A phenylalanine on one strand of the target, flanked by a valine and a tyrosine, offers a hydrophobic landing place for a binder's loops. The target is an RHS repeat domain-containing protein from Pectobacterium, possibly just one domain of it, and the binder is a 113-residue nanobody, numbered sequentially rather than by an antibody scheme. All structures and outcomes here come from computation, not experiment.

Target sequence: NRWQWWLDADGRVIRERDMAGTETHYGYDEDGHGITVRNGEGETRHFLYDGRGLLIKETAPDDTLHYRYDAAGRLTEV

Starting binder: DVQLQASGGGSVQAGGSLRLSCVASQNISRFSILGWYRQVPGSQRERVALILPRLKEYAGSVEGRFTISRDNAKNSIYLQMNNLKPEDSAVYYCRAMGREQYWGQGTQVTVSS

The two are predicted to dock like this:
Amino acid sequence: NRWQWWLDADGRVIRERDMAGTETHYGYDEDGHGITVRNGEGETRHFLYDGRGLLIKETAPDDTLHYRYDAAGRLTEV
Amino acid sequence: DVQLQASGGGSVQAGGSLRLSCVASQNISRFSILGWYRQVPGSQRERVALILPRLKEYAGSVEGRFTISRDNAKNSIYLQMNNLKPEDSAVYYCRAMGREQYWGQGTQVTVSS
Repeated sequence: NRWQWWLDADGRVIRERDMAGTETHYGYDEDGHGITVRNGEGETRHFLYDGRGLLIKETAPDDTLHYRYDAAGRLTEV
Repeated sequence: DVQLQASGGGSVQAGGSLRLSCVASQNISRFSILGWYRQVPGSQRERVALILPRLKEYAGSVEGRFTISRDNAKNSIYLQMNNLKPEDSAVYYCRAMGREQYWGQGTQVTVSS
């Protein structure tokens, strides 16, 4: 049984290790507005959410994308 | 509170295919990270696939055989599983991550030799 995961005090997954030993790490901002994901290649992506829970910004190793929405929550611009 | 309902499991012979579905009770565009996990009774739940806004990642044991996808119009996430093997037998769970995280209830996949 070599797949493993680790949880924070709130029960959220912070680390996963597969059968090959490759790990994925998840970070959660204290105010709940962002998630960081680091894959087994060391690539980090950060996702930022607005007060409605919609994704507004993705920061990747090579670029950053901004997402905009109308009042109904529909994506209008990337 | 968001509910995720996984379905599409079943029994199939090795080499066969199945397509799993996971329907969310709220608009899935809220979630930037969606995934499928699987669990054999008595073991930990392992990650099979993730889909992010601009990329997909797979466990090495399923790469080339499984495809994760999403359909925002149907509030659904899918896992197309081809060339199934007995070691793929498990309960499959969908997961949605945004500001909050949710798990589906799971659907059983059984692959016989």

That phenylalanine is the target's F47, and the binder's CDR1 and CDR2 converge on it. CDR3 lies over target Y26 and Y28, while the framework meets target W3, W5 and E16. Each candidate adds mutations to the incumbent, the best design so far, and they carry forward only if it takes over.

## Candidate 1

Against the target, the S29Y/M97P/E100L form is predicted to perform better than the starting binder. In CDR1, S29 has no stable partner, whereas Y29 lies against target Y69 and L75 and hydrogen-bonds, backbone to backbone, with target L55. In CDR3, L100 replaces an unengaged glutamate, reaching target W5 and L7 and bonding to the backbone of G11. P97 keeps the methionine's contact with target Y28 but gives up Y26. New hydrophobic burial probably helps, though the credit cannot be divided. This becomes the incumbent.

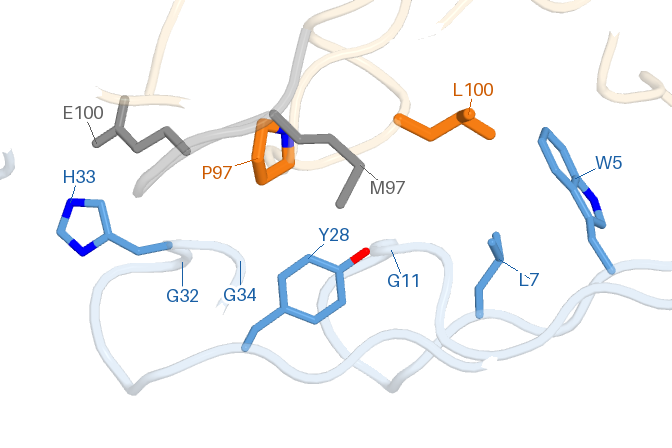
M97P and E100L near target W5, L7, G11 and Y28, with old side chains gray, new ones orange and target residues blue. These views use one predicted model apiece and draw its polar contacts as dashes; the discussion ignores those that don't recur across predictions.

## Candidate 2

Introduced into this binder, S32P/L100T is a predicted improvement for binding. In CDR1, position 32 trades hydrogen bonds to target G34 and Y49 for a proline ring nestled against target F47, Y49 and L55, a sensible match for that greasy patch. T100 drops the leucine's contacts and only grazes target G11, so those contacts look dispensable. Both mutations carry forward.

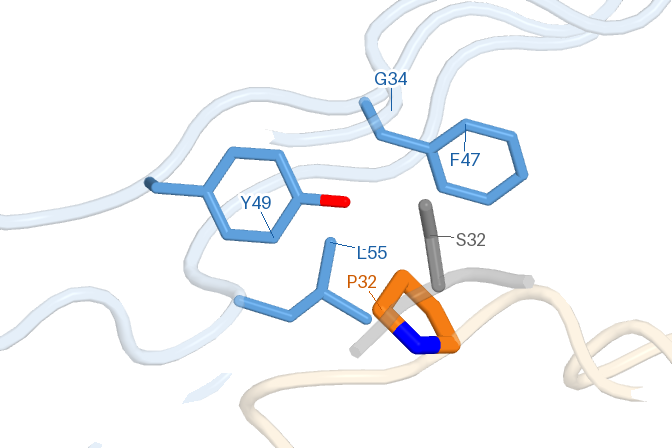
S32P beside target G34, F47, Y49 and L55.

## Candidate 3

The thing to know about R54W/L55N is that it greatly weakens the modelled interaction. In CDR2, W54 touches target L65 as the arginine does, but N55 nearly loses the leucine's contact with target R45, and binder E57 loses its hydrogen bond to target N39. These changes seem small for such a drop. Removing a positive charge near target E58 and D63 may contribute.

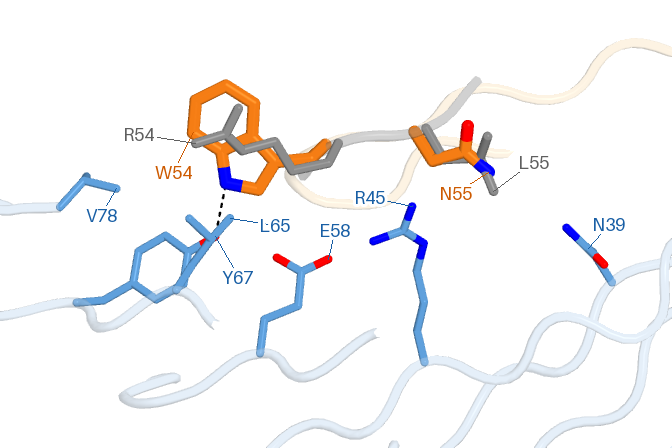
R54W and L55N with target N39, R45, E58 and L65.

## Candidate 4

Once G98W/R99W is made, the predicted interaction is badly undermined, and the binder has no reliable placement. In the incumbent's CDR3, G98 skims target G11, R12, V13 and Y28, while R99 rests against the like-charged target R12. Removing that repulsion might sound attractive, but adjacent tryptophans are probably too bulky here.

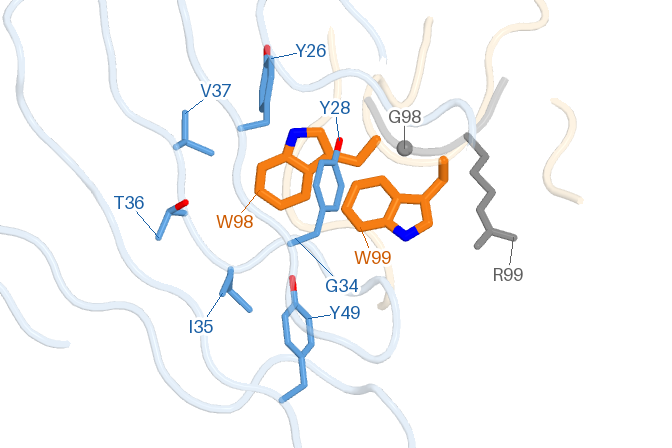
G98W and R99W near target Y26, Y28, V37 and Y49.

## Candidate 5

In the Y29S/P32S/P97V/R99S variant, the binder's computed hold is far weaker, with no convincing bound arrangement. The serines at 29 and 32 remove the rings that cover target Y69, L75, F47 and Y49. CDR3 also loses P97, now lying against target Y26, and the arginine beside target R12. The starting binder docks with both CDR1 serines, so they are unlikely to be the whole explanation.

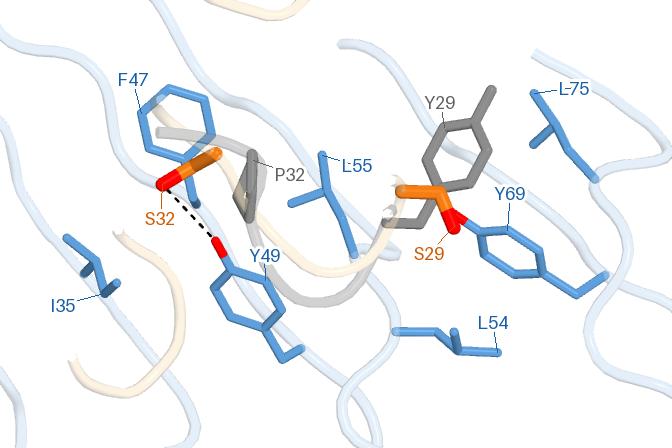
Y29S and P32S facing target F47, Y49, Y69 and L75.

## Candidate 6

The R30Q/L50W/E57T/P97M form is expected to perform far worse than the incumbent, and its position on the target is uncertain. It replaces the side chains that hydrogen-bond to the backbone of target R52 (binder R30) and to target N39 (binder E57), along with the CDR3 proline. Binder L50 only brushes target T24, Y26 and V37, yet a tryptophan may overfill that space.

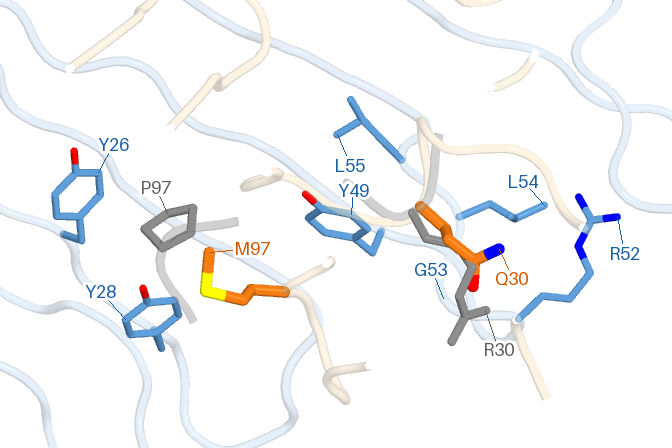
R30Q and P97M with target Y26, Y28, R52 and G53.

## Candidate 7

L55I/G98P is a major predicted setback for binding, leaving no trustworthy model of the complex. Isoleucine changes the shape of the side chain against target R45, while proline restricts the CDR3 backbone beside target V13 and Y28. With tryptophan also faring poorly at 98, I suspect the loop needs glycine's small size or flexibility, though neither mutation is tested alone.

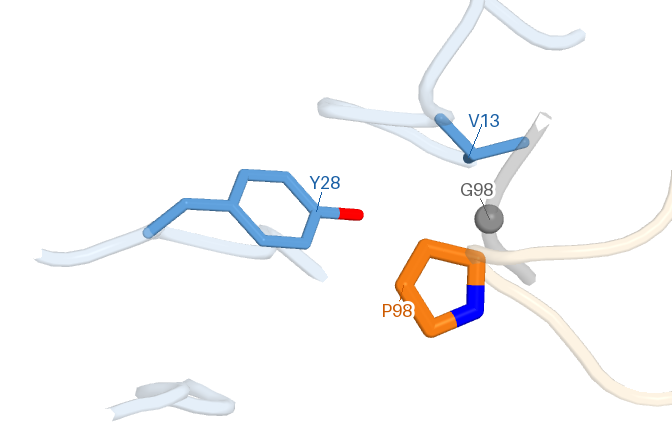
G98P next to target V13 and Y28.

## Candidate 8

Y29V/P32V/L55D/R95K sharply weakens the predicted interaction, and no docking is dependable. Valine cannot span target Y67, Y69 and L75 as Y29 does, and may fit over target F47 less well than P32. Aspartate could in principle pair with target R45, but there is no sign of a rescue. Binder R95 has no lasting contact for the lysine to disturb.

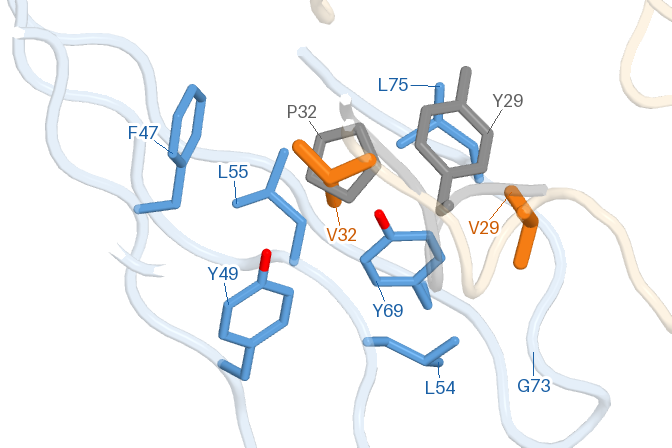
Y29V and P32V against target F47, Y49, Y69 and L75.

## Candidate 9

With L52I/P53G/L55T/K56I in CDR2, the modelled interaction is strengthened. Where L52 reaches only target V37, the branched I52 also meets target R45 and F47. G53 largely releases the proline's contacts with target F47 and E58, while binder R54 gains contact with E58, including a hydrogen bond from its own backbone. Glycine may let the loop settle differently. T55 hardly reaches target R45, position 56 stays unengaged, and binder W103 leaves target W5. The whole set enters the incumbent.

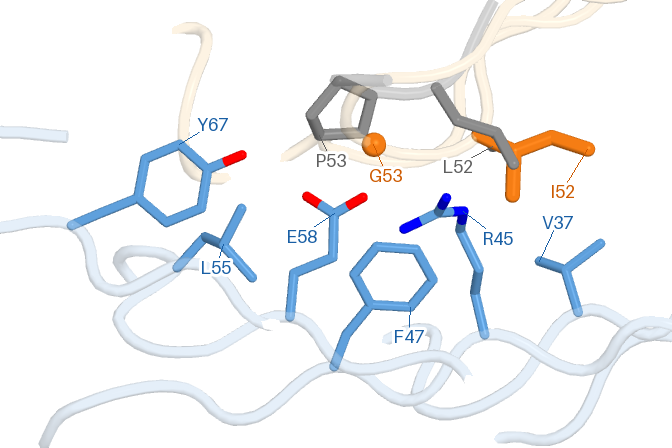
L52I and P53G among target V37, R45, F47 and E58.

## Candidate 10

In the N27A/P97A variant, the predicted hold on the target is much weaker. In CDR1, A27 loses the asparagine's contact with target L54 and its hydrogen bond to the backbone of target G73. In CDR3, A97 no longer reaches target Y26. The binder shifts, and its Y29 and P32 both lose their hold on target L55, suggesting that one or both replaced residues help seat the loops.

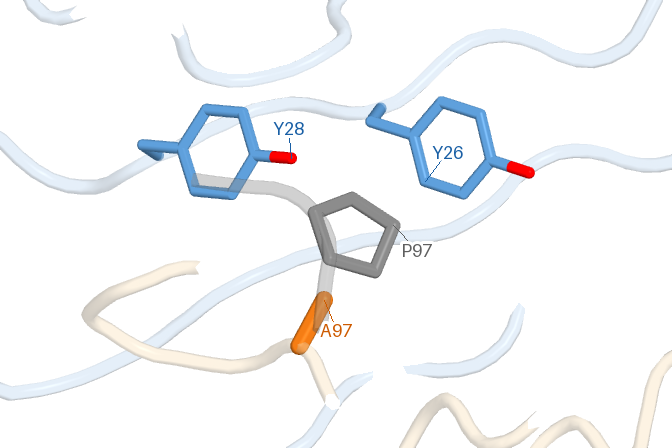
P97A beside target Y26 and Y28.

## Candidate 11

The G53S/R54I form is predicted to fall far below the incumbent. S53 gains hydrogen bonds to target E58 and Y67. However, binder R54 had been lying along target R45, E58, D63 and L65, with a salt bridge to D63, and isoleucine retains only L65. Binder I52 also slips off target R45. As with tryptophan at 54, a hydrophobic residue seems a poor answer to this acidic corner.

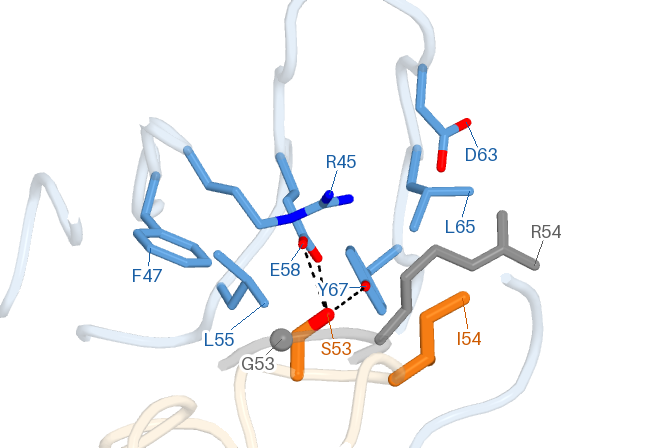
G53S and R54I near target E58, D63, L65 and Y67.

## Candidate 12

R30S/I52R/R95H is a large setback for computed binding, and the complex cannot be placed with confidence. It removes the arginine bonded to the backbone of target R52 and alters binder R95, which just skirts target G11 and V13. The likeliest trouble is at 52, where a charge replaces the isoleucine between target V37 and F47, close to the positive target R45.

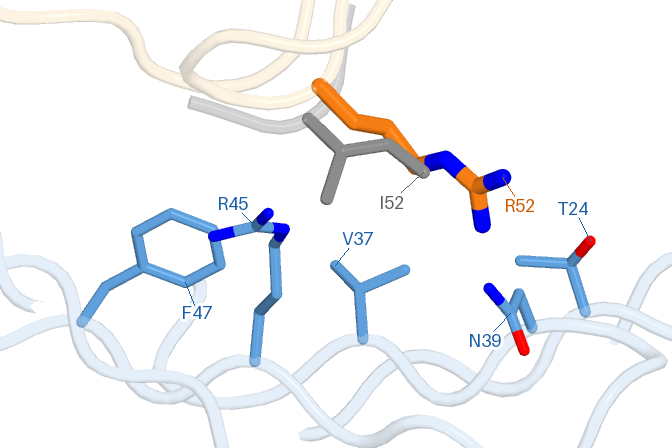
I52R with target V37, R45 and F47.

## Candidate 13

R30S/I52L/R99S weakens the predicted interaction, though less drastically. S30 finds a substitute hydrogen bond, to the backbone of target G53. L52 again touches only target V37, giving up R45 and F47, which suggests that shape matters here as well as hydrophobicity. S99 loses the arginine's contact with target G32, and framework Y37 loses its hydrogen bond to target E16.

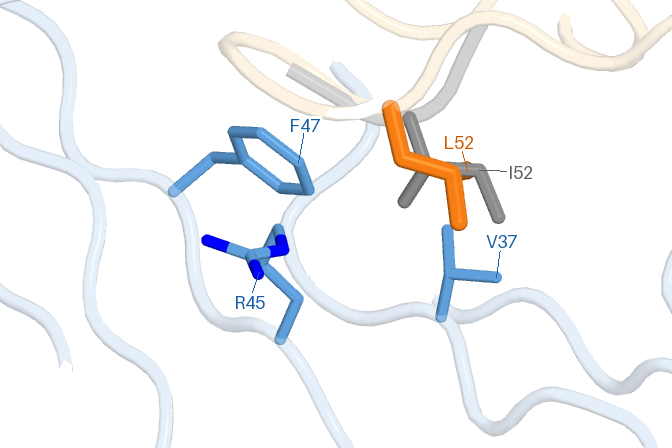
I52L against target V37, R45 and F47.

## Candidate 14

Once G53R/G98A/R99F/Q101F is made, the modelled interaction is severely undermined, with no credible binding geometry. Both glycines acquire side chains close to the target: G53 sits by target F47 and E58, and G98 bonds through its backbone to target R12. The phenylalanines replace R99, against target G32, and Q101, hydrogen-bonded to the backbone of target D10. Crowding is plausible, but no single mutation can be blamed.

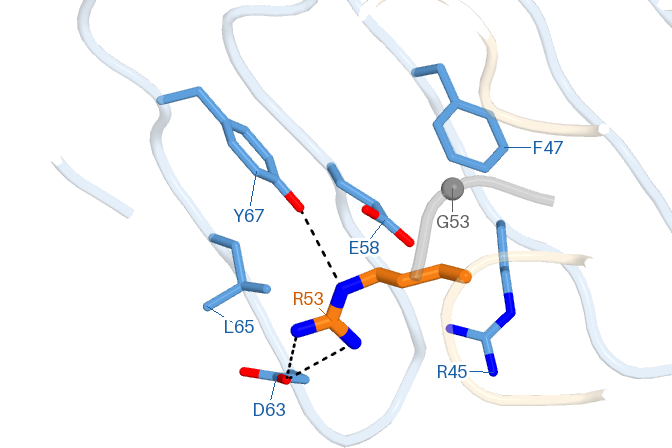
G53R near target R45, F47, E58 and D63.

## Candidate 15

In the Y29F/T55S/P97M/T100L variant, the expected hold is far weaker. F29 keeps target Y67 and Y69 and touches target L55, but loses L75 and the backbone hydrogen bond to L55. Nearby, binder P32 leaves target L55 and binder I33 leaves target F47. S55 meets target R45, M97 adds target V13 to Y26, and L100 finds no partner. Those gains apparently cannot offset a less well seated CDR1.

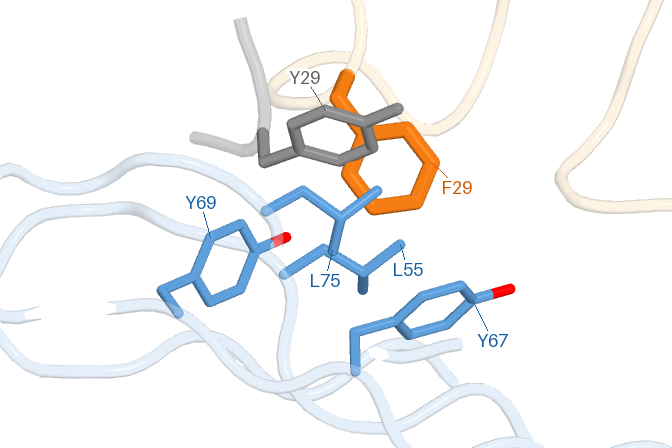
Y29F with target L55, Y67, Y69 and L75.

## Candidate 16

The Y29F/P32I/Q101H form performs far worse in prediction, and no well-defined complex emerges. It removes the hydroxyl of binder Y29, swaps the proline over target F47, Y49 and L55 for a larger side chain, and replaces the glutamine bonded to target D10. Hydrophobic character alone seems insufficient for CDR1.

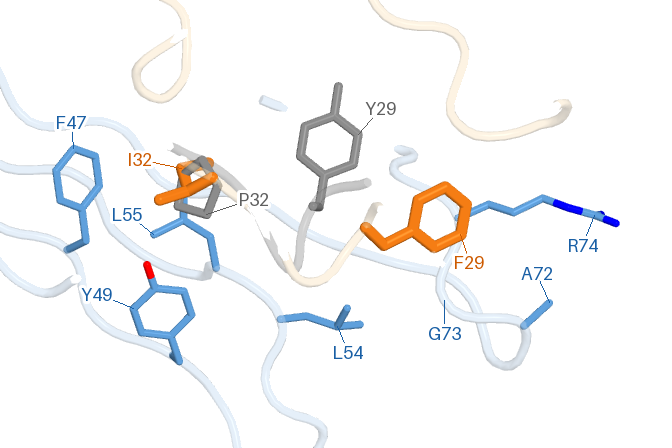
Y29F and P32I near target F47, Y49, L55 and G73.

## What the target wants

The best design overall is candidate 9, predicted to bind far better than the start, with a confidently modelled interface. It carries S29->Y/S32->P/L52->I/P53->G/L55->T/K56->I/M97->P/E100->T.

Final binder: DVQLQASGGGSVQAGGSLRLSCVASQNIYRFPILGWYRQVPGSQRERVALIIGRTIEYAGSVEGRFTISRDNAKNSIYLQMNNLKPEDSAVYYCRAPGRTQYWGQGTQVTVSS

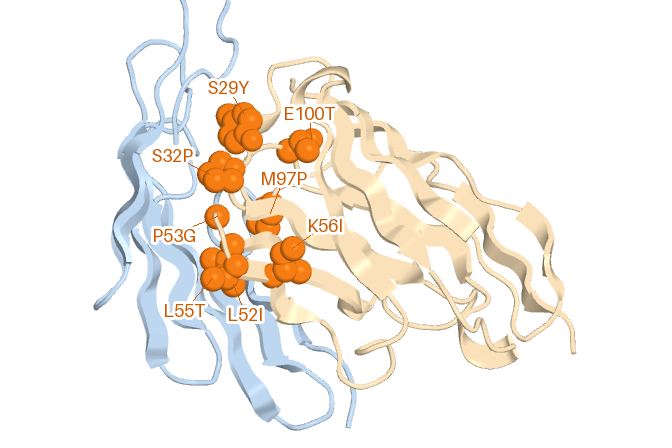
The final complex, with the target pale blue, the binder pale orange and side chains that differ from the start as orange spheres.

The predictions favor compact, well-fitted hydrophobic side chains around target F47, supplied by binder P32, I33 and I52. They favor tyrosine at binder 29 across target Y67, Y69 and L75, proline at 97 against target Y26, and arginine at 54 beside target E58 and D63. Binder N27, R30, E57 and Q101 add hydrogen bonds. The framework contributes too, although it is never varied: its R47 pairs with target E16, and residues 44 to 47 cover target W3 and W5.

The predictions disfavor replacing the binder's glycines at 53 and 98, putting a charge at 52, or making 54 hydrophobic. Even seemingly conservative swaps at 29 and 52 appear in poorer candidates. Since every candidate changes several residues together, these preferences are inferences from combinations.